# Minibinder variants against ribonuclease P protein component

The target was the ribonuclease P protein component from a Planctomycetota bacterium.

Target sequence: MWDSPSYAPGKPLYLVEMVGSLRNKPNGFPPWARVRHQRDFDRVWREGRRARGSQLVVIAVENQMGITRLGLSVGKKVWPGAVQRNHVKRIMREGFRLSYDQLPKGVDLVLIAAKPKLRPQLASLQEELVHLSHKAHRRYREAQVAALPVNSLPTSTKTQGESC

Starting binder: DEEEDEEEIMERFERAMDRMFRRLDEAQDAFARARASGGGPSSEERDRFWARFKQRFEEFFEEYDDIFDELLERRRRQ

Folding the sequences together gives this model.
């Protein structure tokens, strides 16, 4: 179904705006906004920095693409069952799409459920996604600064007196 | 046997995840500093670490998925 009127629970503001324009763009974010290749997921795990909340863990790494991309790390055999897992994925994608302009730019974000049996709610997950994405991105940038050569590192490179 | 309730299992899960992520942070920081100093583990050693970490994380999540499935089945049978 390319035209889904049930995007957001209870508050279809974007649905009203989208009814006239969404007949050609059903579900949301384009394929180029997805982290889909294994090597890109591996890079996010290897180089990315994380922030954890009550519903999500968000991992962020800068990319060189000028866009922000979403990857979901919710396996088919991972908790909960397939129906609930697909529901969690749908809420995560919707939260990303609805908050895209508020997310850090030029990053790959991988989302992980912060707990087994997660039962997400769009509004709170969306708030958490925005908050954690910026927190993870800041941690990523701080880690890049802390990795400078020794002669450019003060003896205290932690964030103590550092807000460079 | 002694039954942990759902909340206790969640607390164990969260603490274990925090420990794994703390280890990951420490390794990432150590590798970055070693590279900046021109030393550190070989690329083969780094690749092995990341592969092992990823595998352990997947096993961790699968383990708790099984634990919660057992909990839910017990509640349905009783």
């Amino acid at each position: 179904m390319w035209d889904s009127p049930s995007y957001a629970p209870g508050k279809p503001l974007y649905l009203v705006e989208m009814v006239g324009s969404l007949r050609n763009k059903p579900n949301g974010f384009p394929p180029w906004a997805r982290v889909r290749h294994q090597r890109d997921f591996d890079r996010v795990w290897r180089e990315g920095r994380r922030a954890r909340g009550s519903q999500l863990v968000v991992i962020a790494v800068e990319n060189q693409m000028g866009i922000t991309r979403l990857g979901l790390s919710v396996g088919k055999k991972v908790w909960p069952g397939a129906v609930q897992r697909n529901h969690v994925k749908r809420i995560m994608r919707e939260g990303f799409r609805l908050s895209y302009d508020q997310l850090p730019k030029g990053v790959d974000l991988v989302l992980i459920a912060a707990k087994p049996k997660l039962r997400p709610q769009l509004a709170s997950l969306q708030e958490e996604l925005v908050h954690l994405s910026h927190k993870a991105h800041r941690r990523y940038r701080e880690a890049q600064v802390a990795a400078l050569p020794v002669n450019s590192l003060p003896t205290s490179t932690k964030t103590q007196g550092e807000s460079c | 046997d002694e039954e942990e309730d759902e909340e206790e299992i969640m607390e164990r899960f969260e603490r274990a995840m925090d420990r794994m992520f703390r280890r990951l942070d420490e390794a990432q920081d150590a590798f970055a500093r070693a590279r900046a100093s021109g030393g550190g583990p070989s690329s083969e050693e780094r690749d092995r670490f990341w592969a092992r970490f990823k595998q352990r994380f997947e096993e961790f999540f699968e383990e708790y998925d099984d634990i919660f499935d057992e909990l839910l089945e017990r509640r349905r049978r009783q």

All structures and outcomes here were computed, and none was measured experimentally.

## Variant 1: F21E

The binder's F21, in helix 1, lay against target strand residues R50 and V57. With glutamate there, the design was expected to be a weaker binder than the start. E21 formed salt bridges with the target's R50 and R52 but lost V57, suggesting that charge pairing could not replace nonpolar packing.

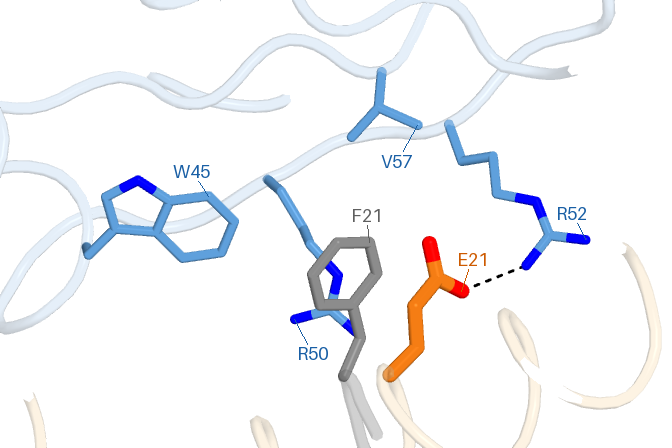
F21E near target W45, R50, R52 and V57, with old side chains gray, new ones orange and target residues blue. Only one of the repeated predictions is pictured each time, with dashes for its possible hydrogen bonds; only those that persist from model to model count as bonds in the text.

## Variant 2: A36L/F57Y/I67A

Binder A36 grazed target A147 and P149, F57 in helix 2 rested on target W45 and I112, and I67 had no lasting contact. A much weaker binder was expected. The model found no reliable placement, leaving the responsible substitution unknown.

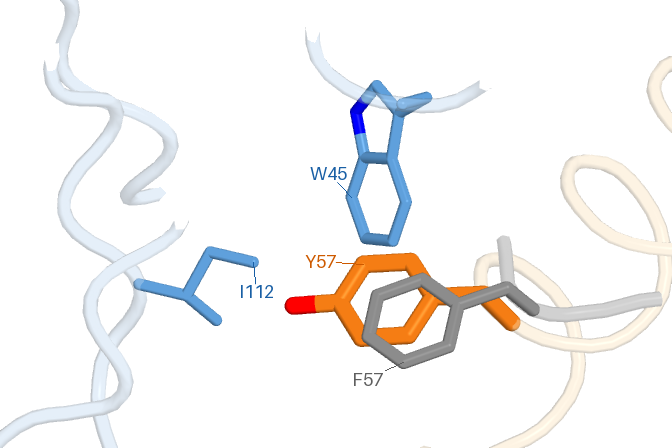
F57Y beside target W45 and I112.

## Variant 3: M17L/F21H/A36L

Binder M17 brushed target R52, V57, A113 and A114, while F21 covered R50 and V57 and A36 skimmed A147 and P149. This combination was expected to bind much more weakly, and its position was uncertain. Polar histidine may have suited V57 poorly, but its effect was not isolated.

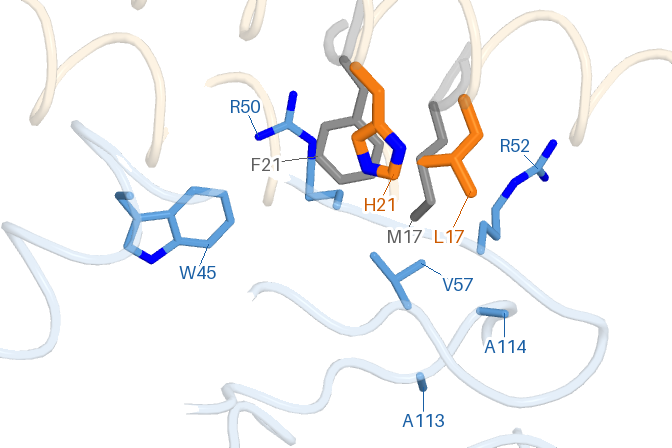
F21H and M17L among target W45, R50, R52, V57, A113 and A114.

## Variant 4: F13I/D18Q/F68Y

Binder F13 and F68 leaned on the target's K115–K117 loop, and D18 paired with target R52. Replacing them gave what was expected to be a much weaker binder. No dependable complex emerged, so altered loop packing could not be separated from the lost charge.

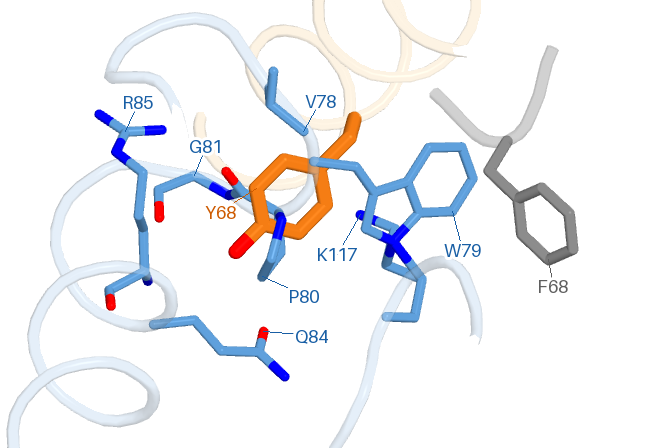
F68Y overlaid on the earlier pose, with target V78, W79, P80, G81, Q84, R85 and K117.

## Variant 5: F68V

The binder's F68, in helix 2, sat against target P116 and K117. The valine variant was expected to be a weaker binder. V68 only grazed P116, and the binder shifted, bringing its Y64 onto that proline. Valine was probably too short to span the gap.

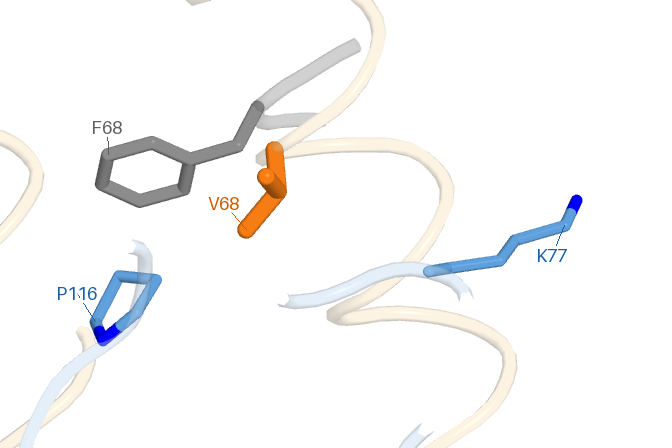
F68V with target K77 and P116, the old binder overlaid on the new pose.

## Variant 6: F21Y

This substitution added a hydroxyl to the binder ring that contacted target R50 and V57. The expected result was a much weaker binder, with no trustworthy placement. The hydroxyl may have been awkward to accommodate beside nonpolar V57.

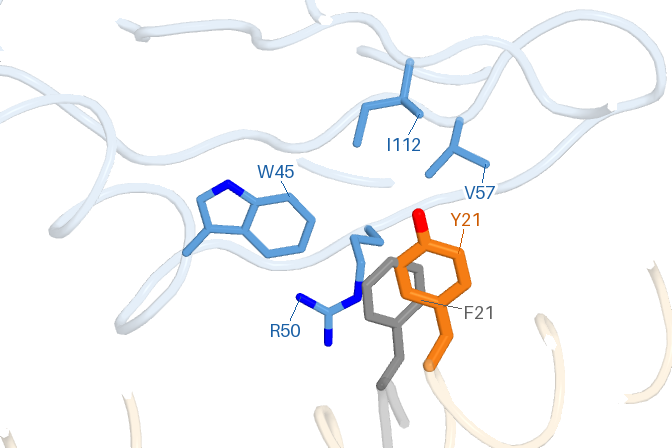
F21Y near target W45, R50, V57 and I112.

## Variant 7: D29E

Binder D29, in helix 1, formed a salt bridge with target R49. Lengthening it was expected to make a weaker binder. E29 held no persistent contact, and binder L24 lost target R50. Since the charge was unchanged, aspartate's shorter reach probably mattered.

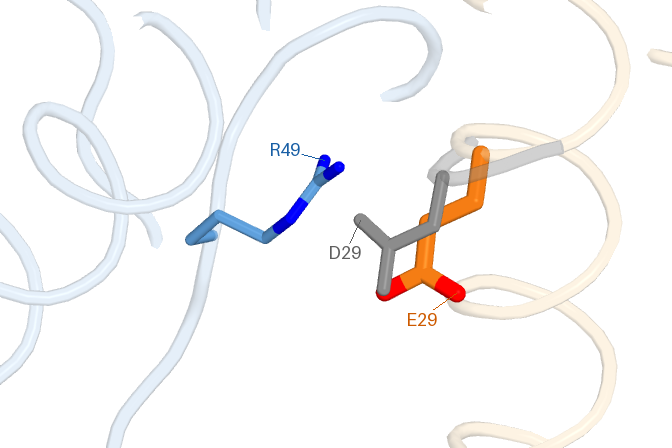
D29E beside target R49.

## Variant 8: R33H/F61Y/D69W

Binder R33 had no regular partner, F61 touched target V78 and I112, and D69 paired with target K117. The variant was expected to be a much weaker binder and could not be placed reliably. Either a hydroxyl among nonpolar residues or the missing acid might have contributed.

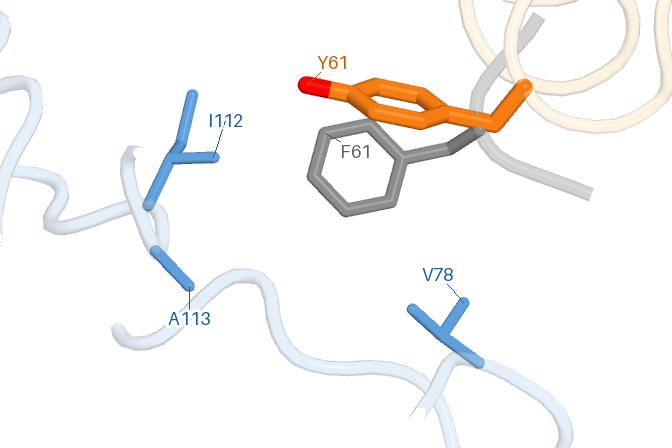
F61Y superimposed on the earlier pose, with target V78, I112 and A113.

## Variant 9: D18M/L24V/R33E

Binder D18 bridged to target R52, L24 nestled against target W45 and R50, and R33 made no sustained contact. Here too, a much weaker binder was expected. Without a credible complex, the lost acid and shortened side chain remained only possible causes.

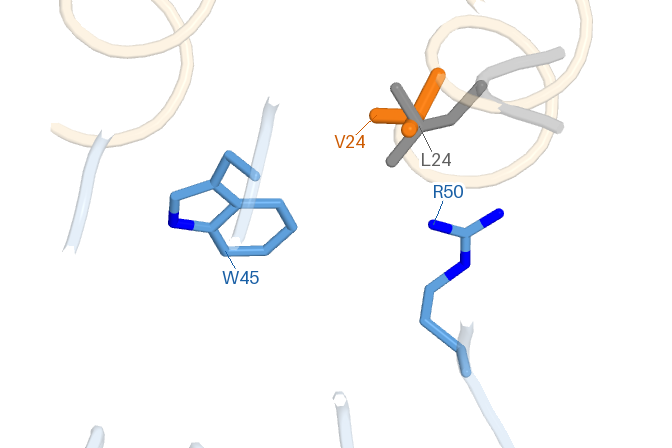
L24V with target W45 and R50.

## Variant 10: F21K

Lysine replaced the binder phenylalanine lying across target R50 and V57. It was expected to give a much weaker binder, and no convincing arrangement was found. The substitution removed a nonpolar ring and put positive charge near arginines, both plausibly unfavorable.

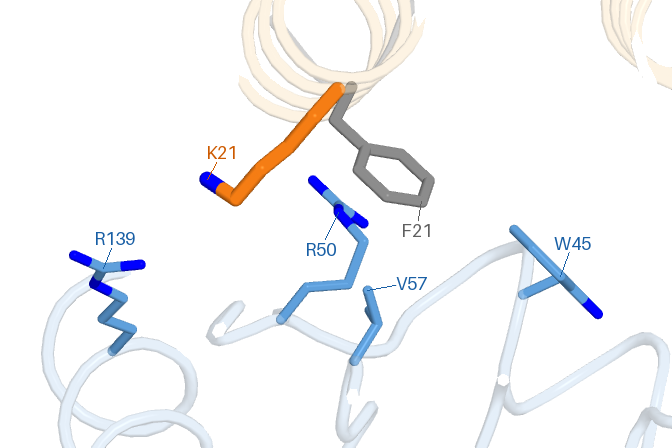
F21K laid onto the earlier pose, with target W45, R50, V57 and R139.

## Variant 11: D65S

Binder D65, in helix 2, lightly touched target loop residues V78, W79 and P80. The serine variant was expected to be a stronger binder and became the best design so far. S65 settled against target P116, and binder F61 gained target K77 and P116, although F68 lost K117. Removing an unpaired charge beside nonpolar residues may have allowed a closer fit.

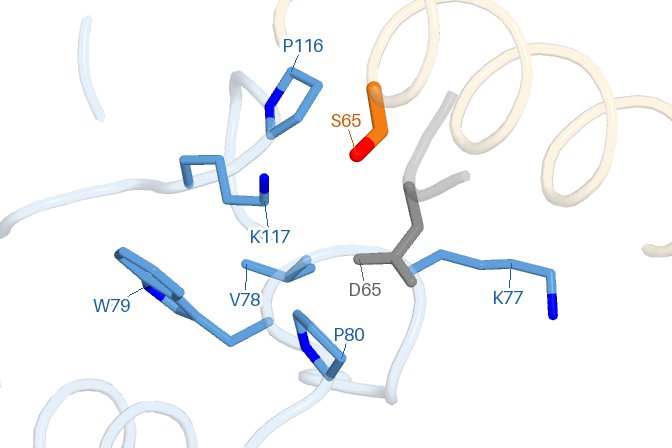
D65S among target K77, V78, W79, P80, P116 and K117.

## Variant 12: K54R

In the D65S design, binder K54 paired with D42 and lay along W45, both on a target helix. Arginine was expected to yield a much weaker binder. R54 kept neither contact, and binder F61 and S65 came away from target P116. The contacts did not explain why so conservative a change cost so much.

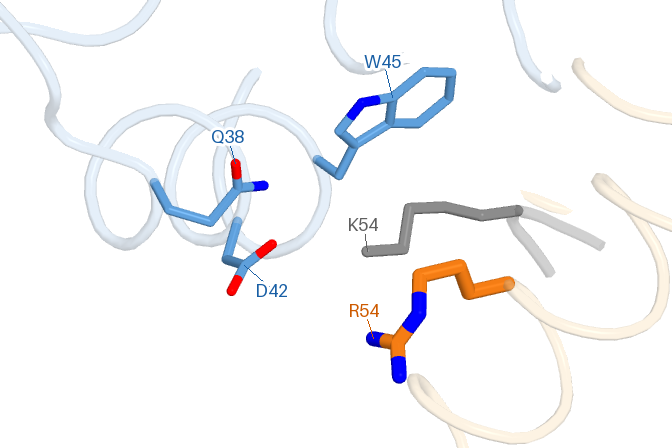
K54R near target Q38, D42 and W45.

## Variant 13: M17L/D29Y/E62A

Binder M17 rested on target R52, D29 paired with R49, and E62 touched K77. Relative to the D65S design, this was expected to be a much weaker binder. L17 and A62 retained their partners, but Y29 had none, and binder Q28 and K54 lost polar links to target R50 and D42, respectively. Losing the R49 salt bridge plausibly contributed, as with D29E.

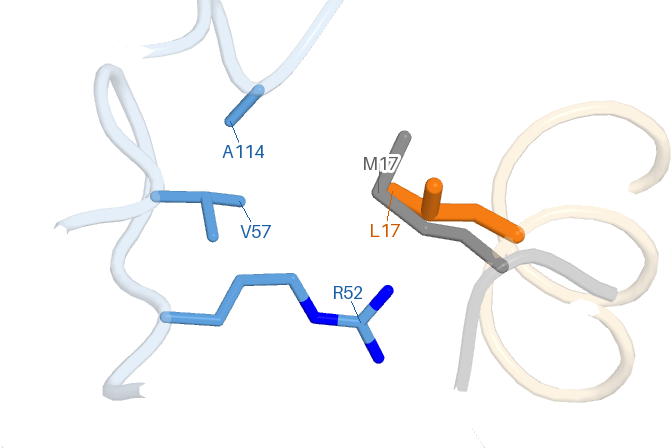
M17L beside target R52, V57 and A114.

## Variant 14: M17I/W50F/F61M

Binder M17 contacted target R52, W50 contacted target R46, and F61 lay among target K77, V78, A113, K115 and P116. Together, the substitutions were expected to produce a stronger binder, and they joined D65S in the best design so far.

I17 and F50 kept their partners, while M61 retained V78, K115 and P116. Binder F13 gained target A114 and binder D47 paired with target R46, though K54 lost its bridge to target D42. Smaller nonpolar side chains may have eased the fit, but none could be credited individually.

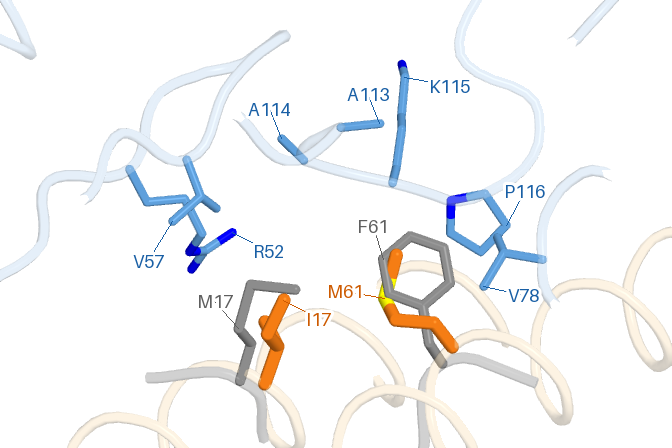
F61M and M17I with target R52, V57, V78, A113, A114, K115 and P116.

## Variant 15: E14L/Q28R/K54Y

Binder E14 paired with target R52, and K54 touched target W45. Binder Q28 hydrogen-bonded to the target backbone at W45, R46 and G48, and also to R49 and R50. The variant was expected to be a much weaker binder than variant 14, and its placement was unresolved. Arginine might have disrupted the Q28 network in these positively charged surroundings, though the other substitutions could also have mattered.

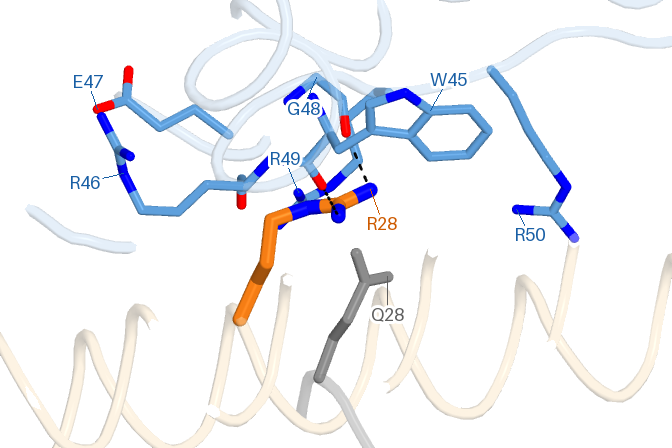
Q28R beside target W45, R46, E47, G48, R49 and R50.

## Variant 16: S43R/R46E/F68L

Binder S43 had no stable contact, the binder's R46 pressed against the target's own R46, and binder F68 touched target P116. This set was expected to make a stronger binder than variant 14 and was carried forward.

Binder E46 stayed against target R46, and L68 reached target P116 and K117, as valine had not. Charge reversal may have relieved repulsion, but binder R43 brought a new positive charge near the same arginine, so the source of the gain was unclear.

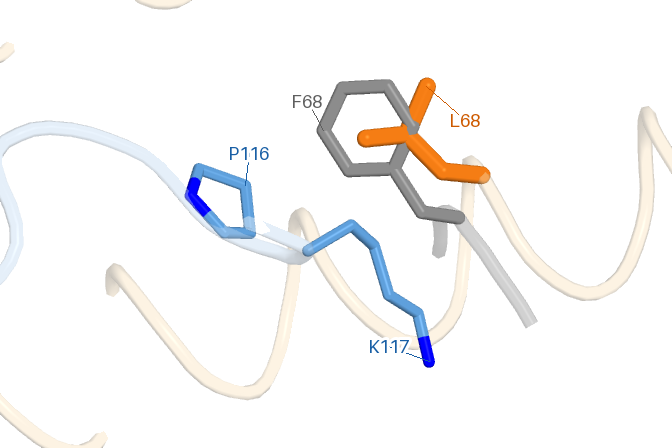
F68L against target P116 and K117.

## Variant 17: F21Y/F50M/E58L

Binder F21 covered target R50, R52 and V57, F50 touched target W45 and R46, and E58 brushed target S73, K77 and V78. A weaker binder than variant 16 was expected. Y21 preserved its contacts, but M50 lost target R46, and binder M10 and F13 left target K115. Tyrosine had already fared poorly alone, although its share here was unknown.

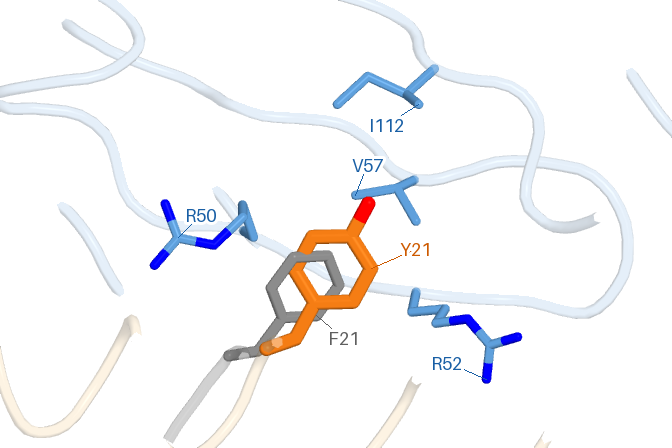
F21Y with target R50, R52, V57 and I112.

## Variant 18: E14D/L24M/K54R

Binder E14 bridged to target R52, L24 touched W45 and R50, and K54 lay on W45. The variant was expected to bind about as well as variant 16, which was retained. D14 and M24 kept their partners, and R54 paired with target D42, while binder F53 lost W45. The earlier cost of K54R therefore seemed to depend on its surroundings.

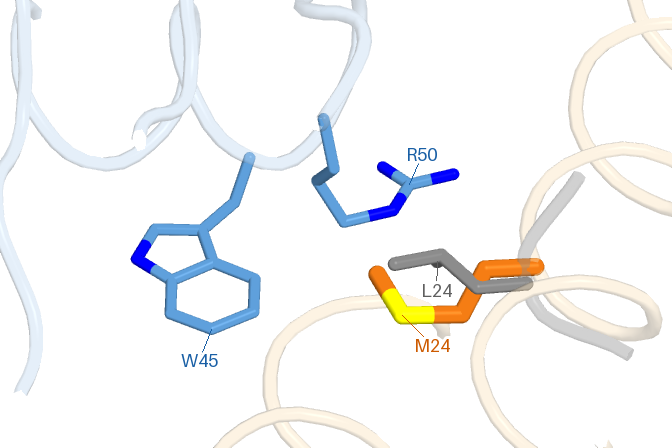
L24M beside target W45 and R50.

## The best design and what this target favors

Variant 16 was the best overall, carrying M17I/S43R/R46E/W50F/F61M/D65S/F68L. Its interface was modelled with confidence, and it was expected to be a much stronger binder than the start.

Final binder: DEEEDEEEIMERFERAIDRMFRRLDEAQDAFARARASGGGPSREEEDRFFARFKQRFEEFMEEYSDILDELLERRRRQ

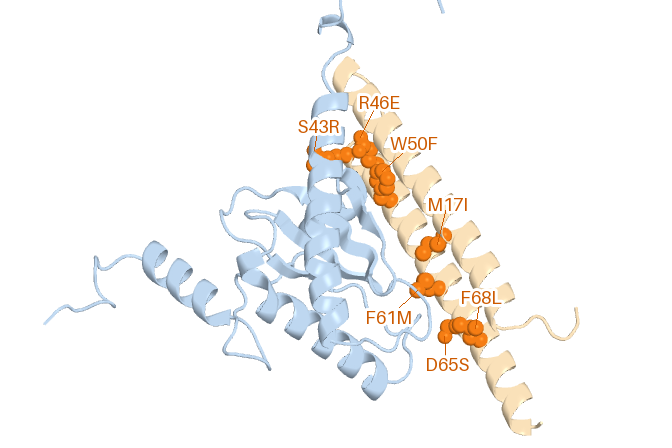
The final complex, with the target pale blue, the binder pale orange and side chains changed from the start as orange spheres.

Along binder helix 1, the predictions favored phenylalanine at 21 against target R50, R52 and V57, and aspartate at 29 for target R49. The best design also kept acids at 14, 18 and 25 facing the strand arginines, and Q28 bonding to the target backbone, though these were never tested singly.

Nonpolar side chains carried much of the remaining modelled interface. Binder L24, F50 and F53 met target W45, F57 met I112, and M10, F13, M61 and L68 lined the target's A114–K117 loop. Near that loop, the predictions preferred small, neutral serine at 65 and more reach than valine at 68, while binder D69 paired with target K117.

The predictions argued against charge or a hydroxyl at binder position 21, a longer acid at 29, and assuming that arginine can freely replace lysine at 54.